The binder in this study, a nanobody (VHH), covered a stretch of strands and neighbouring loops on an allene oxide cyclase barrel-like domain-containing protein from Streptomyces. The strands presented nonpolar side chains among polar ones, while the loops held small residues, exposed backbone and some aspartates.

Target sequence: MSAATGLAALLVCSHPASASSSTTPVPEPEAVFELVARQTQISSIDVDGSSGPSQGDEIVVSGDLIFGSATVGNFGEVCTMTRTAPLDEFDLQCAGSLTLAQGQITFQGQFTVTGAGPGDINFAITGGTGSYKTARGFIHAANVSDTDTQLTVHLIR

Starting nanobody sequence: QVQLQESGGGLVQAGGSLRLSCTTSGFDFDLSVFSWFRQAPGEEREFVGRIYVRFGVTRYADSVKGRFTISRDNAKNTFYLQMNSLKTEDTAVYYCAARGLLGDRLYWGQGTQVTVSS

In silico complex, binder last:
Amino acid sequence: MSAATGLAALLVCSHPASASSSTTPVPEPEAVFELVARQTQISSIDVDGSSGPSQGDEIVVSGDLIFGSATVGNFGEVCTMTRTAPLDEFDLQCAGSLTLAQGQITFQGQFTVTGAGPGDINFAITGGTGSYKTARGFIHAANVSDTDTQLTVHLIR
Amino acid sequence: QVQLQESGGGLVQAGGSLRLSCTTSGFDFDLSVFSWFRQAPGEEREFVGRIYVRFGVTRYADSVKGRFTISRDNAKNTFYLQMNSLKTEDTAVYYCAARGLLGDRLYWGQGTQVTVSS
Repeated sequence: MSAATGLAALLVCSHPASASSSTTPVPEPEAVFELVARQTQISSIDVDGSSGPSQGDEIVVSGDLIFGSATVGNFGEVCTMTRTAPLDEFDLQCAGSLTLAQGQITFQGQFTVTGAGPGDINFAITGGTGSYKTARGFIHAANVSDTDTQLTVHLIR
Repeated sequence: QVQLQESGGGLVQAGGSLRLSCTTSGFDFDLSVFSWFRQAPGEEREFVGRIYVRFGVTRYADSVKGRFTISRDNAKNTFYLQMNSLKTEDTAVYYCAARGLLGDRLYWGQGTQVTVSS
């Protein structure tokens, strides 16, 4: 009988990791990455020809997705005005897609536009295609210029 | 690149009128929100009025409502502040400012002095 038998018993007791290494999946943490959405086209659609904003009016936006200095994809977004208020306040319900090399990420959400603008916006990730077919999470959007919006994508696959 | 330049300031007698202009570049003019602000010496910048160009909707501060009117000329990429029935309290540097319809970053002009004498 050697002291090696006692050490082997201690090593066996210290290996609960074998139970966690192959058969107990640990959920992947969300992946977080940043893109710049650069608007290249924007238009509005006036549903009833009135001089003010109206329920059902649309704003349509598209452009490029930029990572660092490279164009890596494109985006499209349609927003429908769901509420107007007397002081130039209105709500937009938006839905859109980010198109990247590995597939699309889809998103939607509602936000309020005031005299100061929309502020920071969060969109729910509703799914995707290709590598993103199980995508969930959210996108934080913050305007940085007239054409550029910083997107922080919190992706769960 | 976004630029705004005010013009049309000057000296005017109380009860008189003056029209300020703001010439813009680097905006989609139709899908923009333009504002006038003013600042008297030693005071904070005060909102005067705003126009949502596409919708044609205007909003004015209570202190100028009925006396000031915002208008635009899309062909010249210019918007205006028509100031009528001027008071000595309207003496200030007037600034134009702009943002995109869905943006929240204001771009500012350099300002133009308006002096209303009694």

Every structure and every effect on binding described here came from computational prediction, and none was measured. Residues are numbered sequentially along each chain, without an antibody numbering scheme.

In the starting model, the binder's CDR1 touched target Ile42, and CDR2 spanned the surface from target Ser44 to Asp88. CDR3 lay over target Ile59 and Phe90 and reached the loops around Gly115 and Asp146. Each mutant was made from, and compared with, the working design, meaning the highest-ranked sequence up to that point.

## Mutant 1: G56N

G56N, in CDR2, left the ranking about the same. Binder Gly56 had made no steady contact, and the asparagine only grazed target Ser51. A side chain at the edge of an interface can stay largely in water, which may explain why it made so little difference. The mutation was not kept.

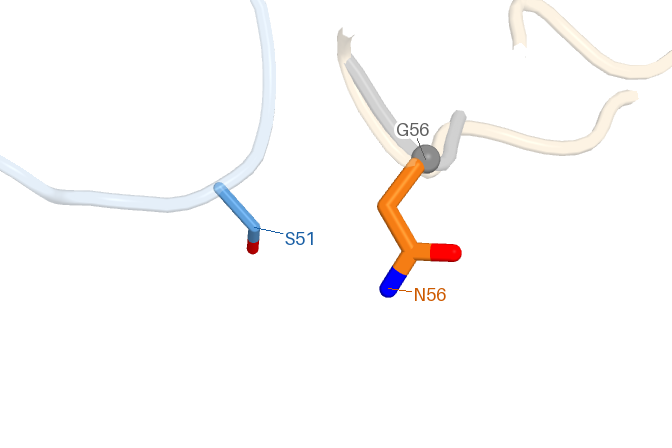
G56N is shown near target Ser51, with the old residue in gray, the new side chain in orange and the target in blue. Only one of the repeated predictions is pictured each time, with dashes for its possible hydrogen bonds; the text goes by what most predictions agree on, which may be fewer bonds.

## Mutant 2: L101D+G103S

The CDR3 pair L101D+G103S was computed to be unfavorable. Binder Leu101 had rested against target Ile59 and Phe90, while Gly103 had brushed the target's Ala116 to Pro118 segment and Asn143. The mutant could not be placed on the target with confidence. Burying a carboxylate against nonpolar groups is costly, so aspartate was a plausible cause, but its effect was not separated from the serine's. Both were discarded.

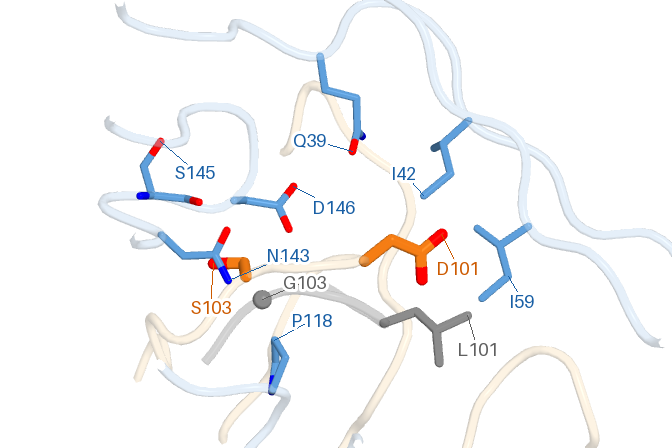
L101D+G103S is laid onto the earlier design's pose, among target residues including Ile59, Pro118 and Asn143.

## Mutant 3: R54L

R54L underperformed in silico and was dropped. In CDR2, Arg54 had hydrogen-bonded to both the backbone and the side chain of target Ser44. With leucine, the prediction gave no reliable binding arrangement. A leucine side chain cannot donate hydrogen bonds, so the loss of this polar attachment was a likely explanation.

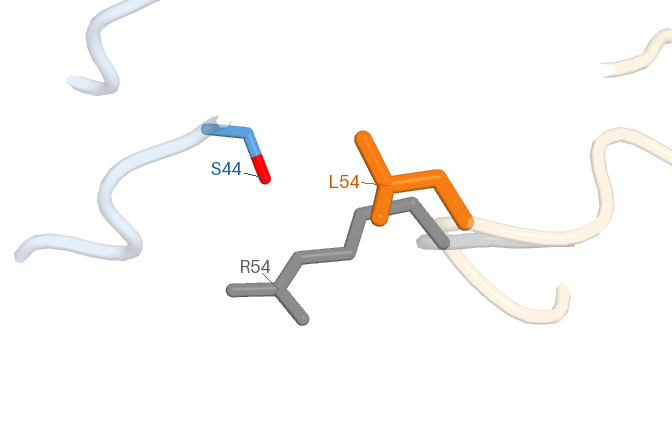
R54L is shown beside target Ser44.

## Mutant 4: D104T

The calculation disfavored D104T, in CDR3. Binder Asp104 had formed a hydrogen bond with the backbone of target Gly119, whereas the threonine mutant's placement was uncertain. Threonine branches close to the main chain and its polar group has a shorter reach, so it may have fitted this loop poorly. Aspartate stayed in the working design.

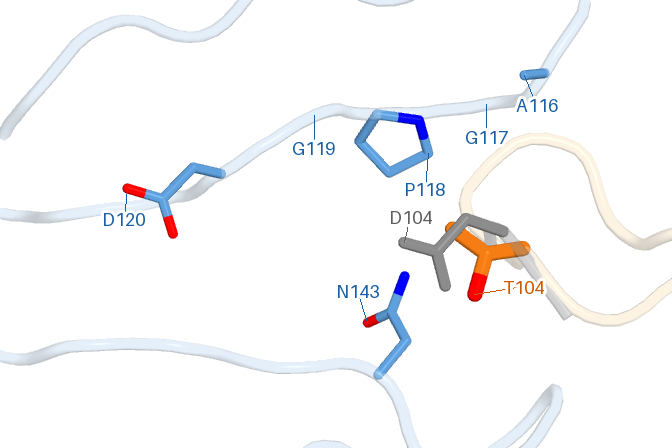
D104T is shown with the target's Ala116 to Asp120 segment and Asn143.

## Mutant 5: G26Y+Y52R

G26Y+Y52R ranked lower. Gly26, in CDR1, had no lasting contact with the target, and Tyr52, in CDR2, had leaned on target Asp88. Arginine near an aspartate might look attractive, but a salt bridge needs suitable geometry as well as opposite charges. No dependable complex emerged to show which mutation did the harm, and neither was retained.

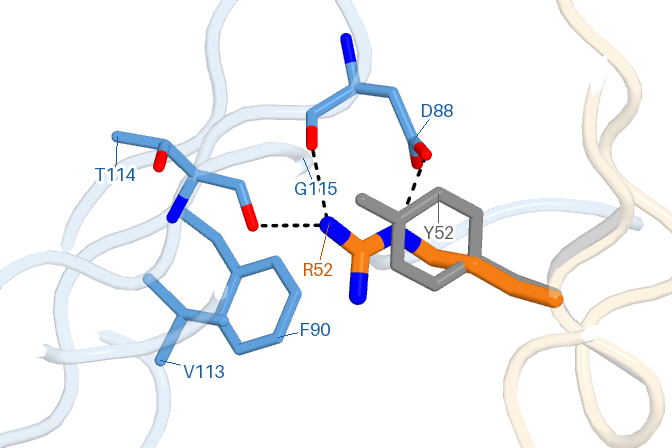
Y52R is shown with target Asp88, Phe90 and Val113 to Gly115.

## Mutant 6: F55N

F55N gave a poorer predicted binder and was set aside. Phe55, in CDR2, had laid its ring against target Gly52, Pro53 and Met81, and the mutant had no well-defined position on the target. Proline and methionine make good partners for an aromatic face. The smaller, polar asparagine probably could not cover that patch.

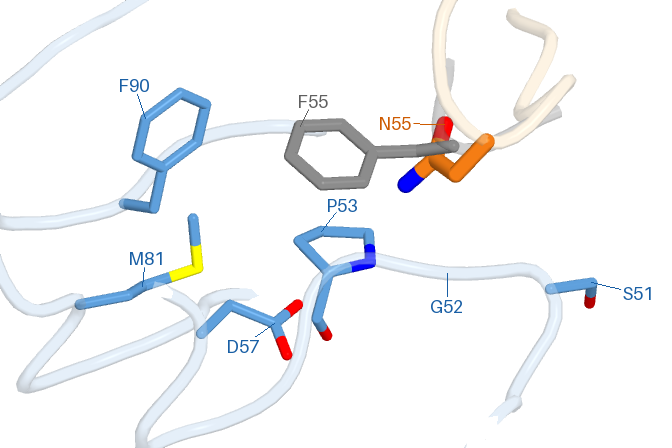
F55N is laid onto the earlier design's pose, near target Gly52, Pro53 and Met81.

## Mutant 7: R99K

R99K, in CDR3, was disfavored by the calculation. Binder Arg99 had hydrogen-bonded to the backbone of target Thr114 and Gly115 and rested on Ala116. The lysine model was too uncertain for its contacts to be read. Since the positive charge was preserved, the result suggested a need for arginine's flat guanidinium group, which can reach neighbouring carbonyls at once. The starting sequence remained the working design.

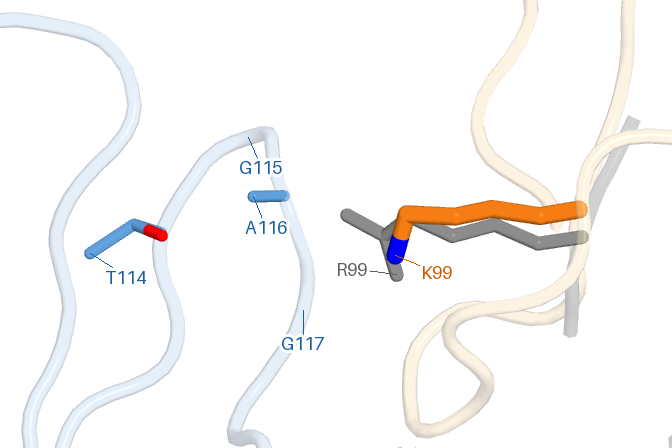
R99K is shown beside the target loop from Thr114 to Gly117.

## Mutant 8: G103R+Y107N

G103R+Y107N, both in CDR3, outperformed the working design in silico by a large margin. Where binder Gly103 had only skimmed the surface, Arg103 hydrogen-bonded to target Gln39, Asn143 and Thr149 and to the backbone of Ser145, Asp146 and Asp148. It also lay against target Asn143, Asp146 and Thr147. At binder position 107, tyrosine's packing against target Asp146 gave way to a hydrogen bond from asparagine. Binder Asp104 also gained a hydrogen bond to target Asn143.

Arginine's length and hydrogen-bond donors appeared well matched to this oxygen-rich site, though neither mutation was tested alone and the gain belonged to the pair. Both entered the working design.

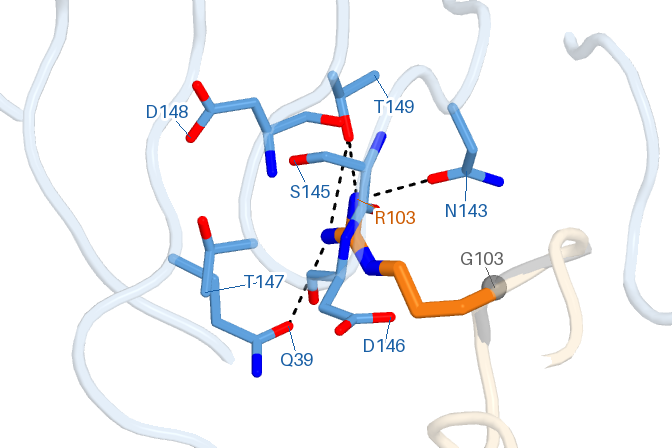
G103R is shown with target Gln39, Asn143 and Ser145 to Thr149.

## Mutant 9: Y52H+R54Y

The CDR2 pair Y52H+R54Y ranked lower and was not carried forward. In the working design, binder Tyr52 now hydrogen-bonded to the side chain and backbone of target Asp88 as well as packing there. The shorter histidine kept no steady contact. Binder Tyr54 replaced arginine's hydrogen bonds to target Ser44 with packing, and bonded to the backbone of target Ile45 and Asp46. Binder Phe55 also gained contact with target Phe90. Evidently the new contacts did not make up for those lost.

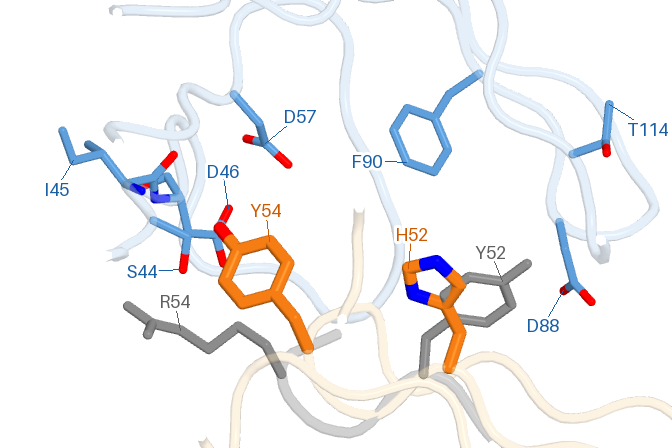
Y52H+R54Y is shown with target residues including Ser44, Ile45, Asp46 and Asp88.

## Mutant 10: R54K+D104F

R54K+D104F was a far poorer predicted binder, and both mutations were discarded. Binder Arg54 had hydrogen-bonded to target Ser44, and Asp104 to target Asn143 and the Gly119 backbone. The mutant yielded no trustworthy complex. Lysine offers fewer hydrogen-bonding directions than arginine, and a phenylalanine side chain offers essentially none. CDR2 and CDR3 may therefore have been disturbed together, although their shares could not be separated.

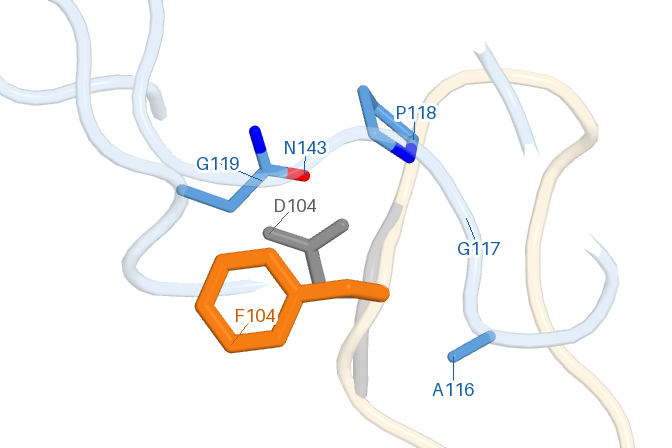
D104F is shown with target Ala116 to Gly119 and Asn143.

## Mutant 11: D104N

D104N was computed to be favorable and joined the working design. In CDR3, asparagine preserved aspartate's hydrogen bond to the target's Gly119 backbone and its contacts with Asn143. It added packing against Gly119 and a hydrogen bond from its own backbone to Asn143. Farther away, binder Phe55 met target Phe90, and binder Arg59 formed a salt bridge with target Asp88.

Unlike threonine, asparagine keeps nearly the shape of aspartate while removing the charge and adding a donor. That neutral amide probably sat more comfortably against the target's backbone.

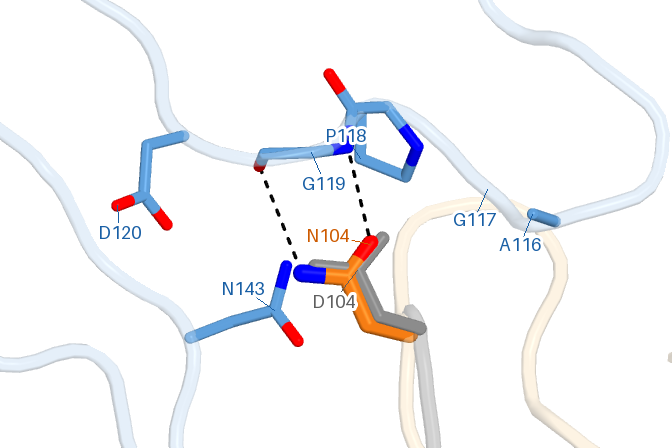
D104N is shown beside target Ala116 to Asp120 and Asn143.

## Mutant 12: N107F

N107F, at the end of CDR3, underperformed in silico. The hydrogen bond from binder Asn107 to target Asp146 became a packing contact, like that of the original tyrosine, and binder Arg105 lost its salt bridge to the same aspartate. The carboxylate seemed better served by a polar partner than by an aromatic ring. Asn107 was retained.

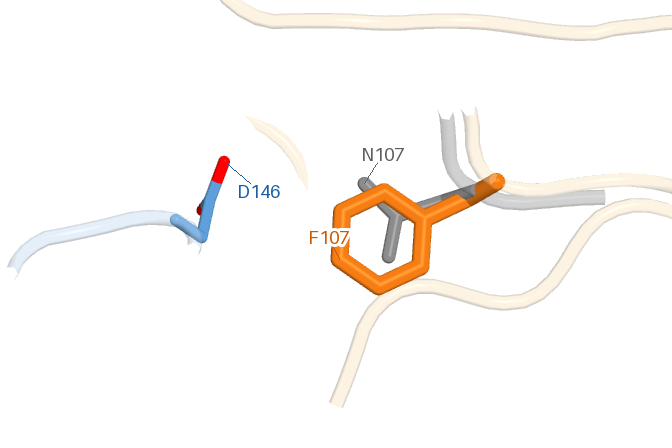
N107F is shown next to target Asp146.

## Mutant 13: L101F

L101F ranked higher and was carried forward. In the working design, Leu101 of CDR3 had packed against target Ile59. Phenylalanine kept that contact and extended to target Met81, Phe90 and Val113. Its neighbour, binder Leu102, shifted from target Ile59 to Phe111, and binder Phe55 lost touch with target Gly52. The larger ring probably filled this hydrophobic patch more completely, a reading consistent with the lower rank of the pair containing L101D.

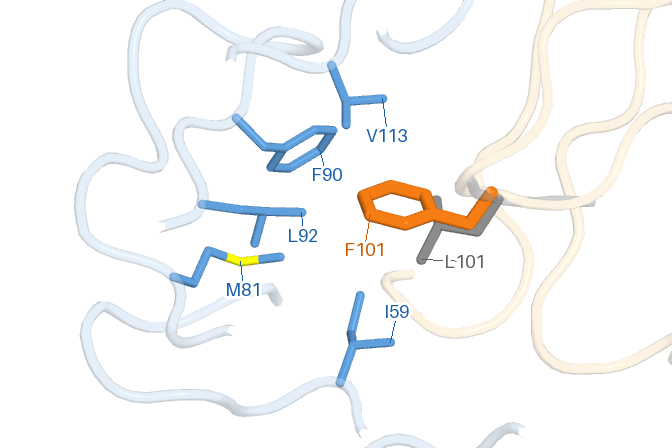
L101F is shown among target Ile59, Met81, Phe90, Leu92 and Val113.

## Mutant 14: R59Y

R59Y, in CDR2, was computed to be roughly neutral, so the working design was unchanged. Tyrosine maintained arginine's packing against target Asp88 but gave up the salt bridge, while binder Phe55 regained contact with target Gly52. The changes may have offset each other, or the salt bridge may have been worth little, as is common when water competes for the charges.

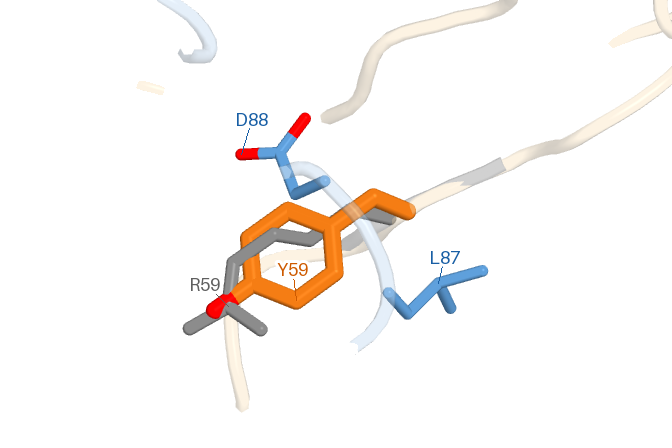
R59Y is shown with target Leu87 and Asp88.

## Mutant 15: Y52E

Y52E was disfavored by the calculation and was not kept. Tyr52 of CDR2 had hydrogen-bonded to the backbone of target Asp88 and Gly115 while packing against Asp88 and Phe90. Glutamate retained only the Phe90 contact. It probably lacked the reach to link those loops, and its charge may have been repelled by Asp88.

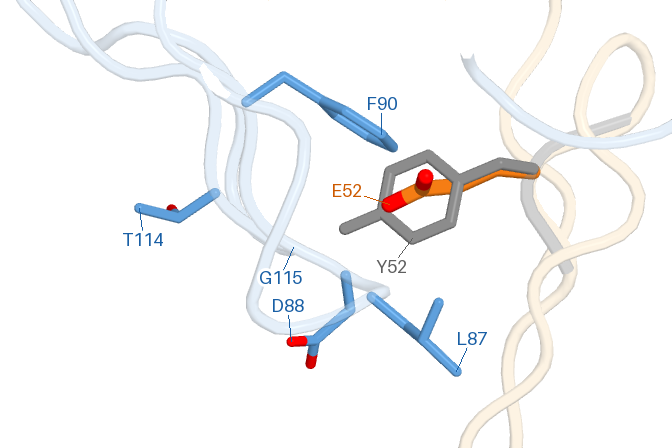
Y52E is shown with target Leu87, Asp88, Phe90, Thr114 and Gly115.

## The resulting design

The best design overall was mutant 13, carrying L101F+G103R+D104N+Y107N, all in CDR3. It ranked far higher than the starting nanobody, and its interface was predicted with confidence.

Final nanobody sequence: QVQLQESGGGLVQAGGSLRLSCTTSGFDFDLSVFSWFRQAPGEEREFVGRIYVRFGVTRYADSVKGRFTISRDNAKNTFYLQMNSLKTEDTAVYYCAARGFLRNRLNWGQGTQVTVSS

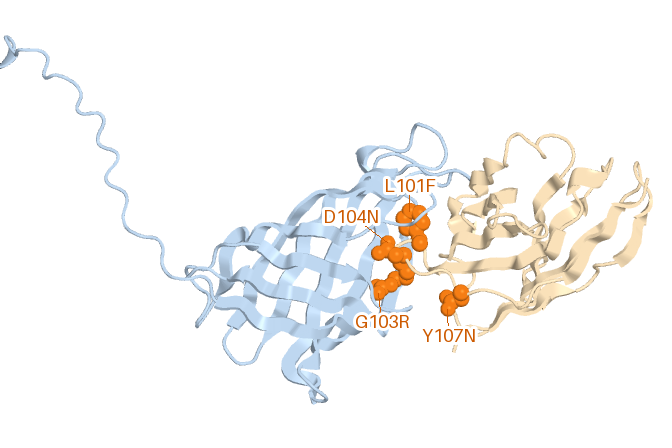
The whole final complex is shown with the target in pale blue, the binder in pale orange and the side chains that differ from the start as orange spheres.

For this target, the predictions favored a hydrophobic centre surrounded by well-fitted hydrogen bonds. The centre called for aromatic rings at binder positions 55 and 101, with Phe55 on target Pro53 and Met81, and Phe101 on target Ile59, Met81, Phe90 and Val113. Binder Tyr52 combined a ring for packing with hydrogen bonds to the target's backbone.

Around that centre, they favored binder Arg54 at target Ser44, binder Arg99 at the target's Thr114 and Gly115 backbone, and a compact neutral amide at binder position 104, between target Gly119 and Asn143. Binder Arg103 and Asn107 were favored together as polar partners for the target's Asn143 to Thr149 segment. Binder positions 56 and 59 each tolerated the one substitution tried.

The predictions argued against a small polar residue at binder position 55, an acid at 52, leucine at 54, lysine at 99, threonine at 104 and a nonpolar ring at 107. An acid at 101 was also suspect, although it was tested only in a pair.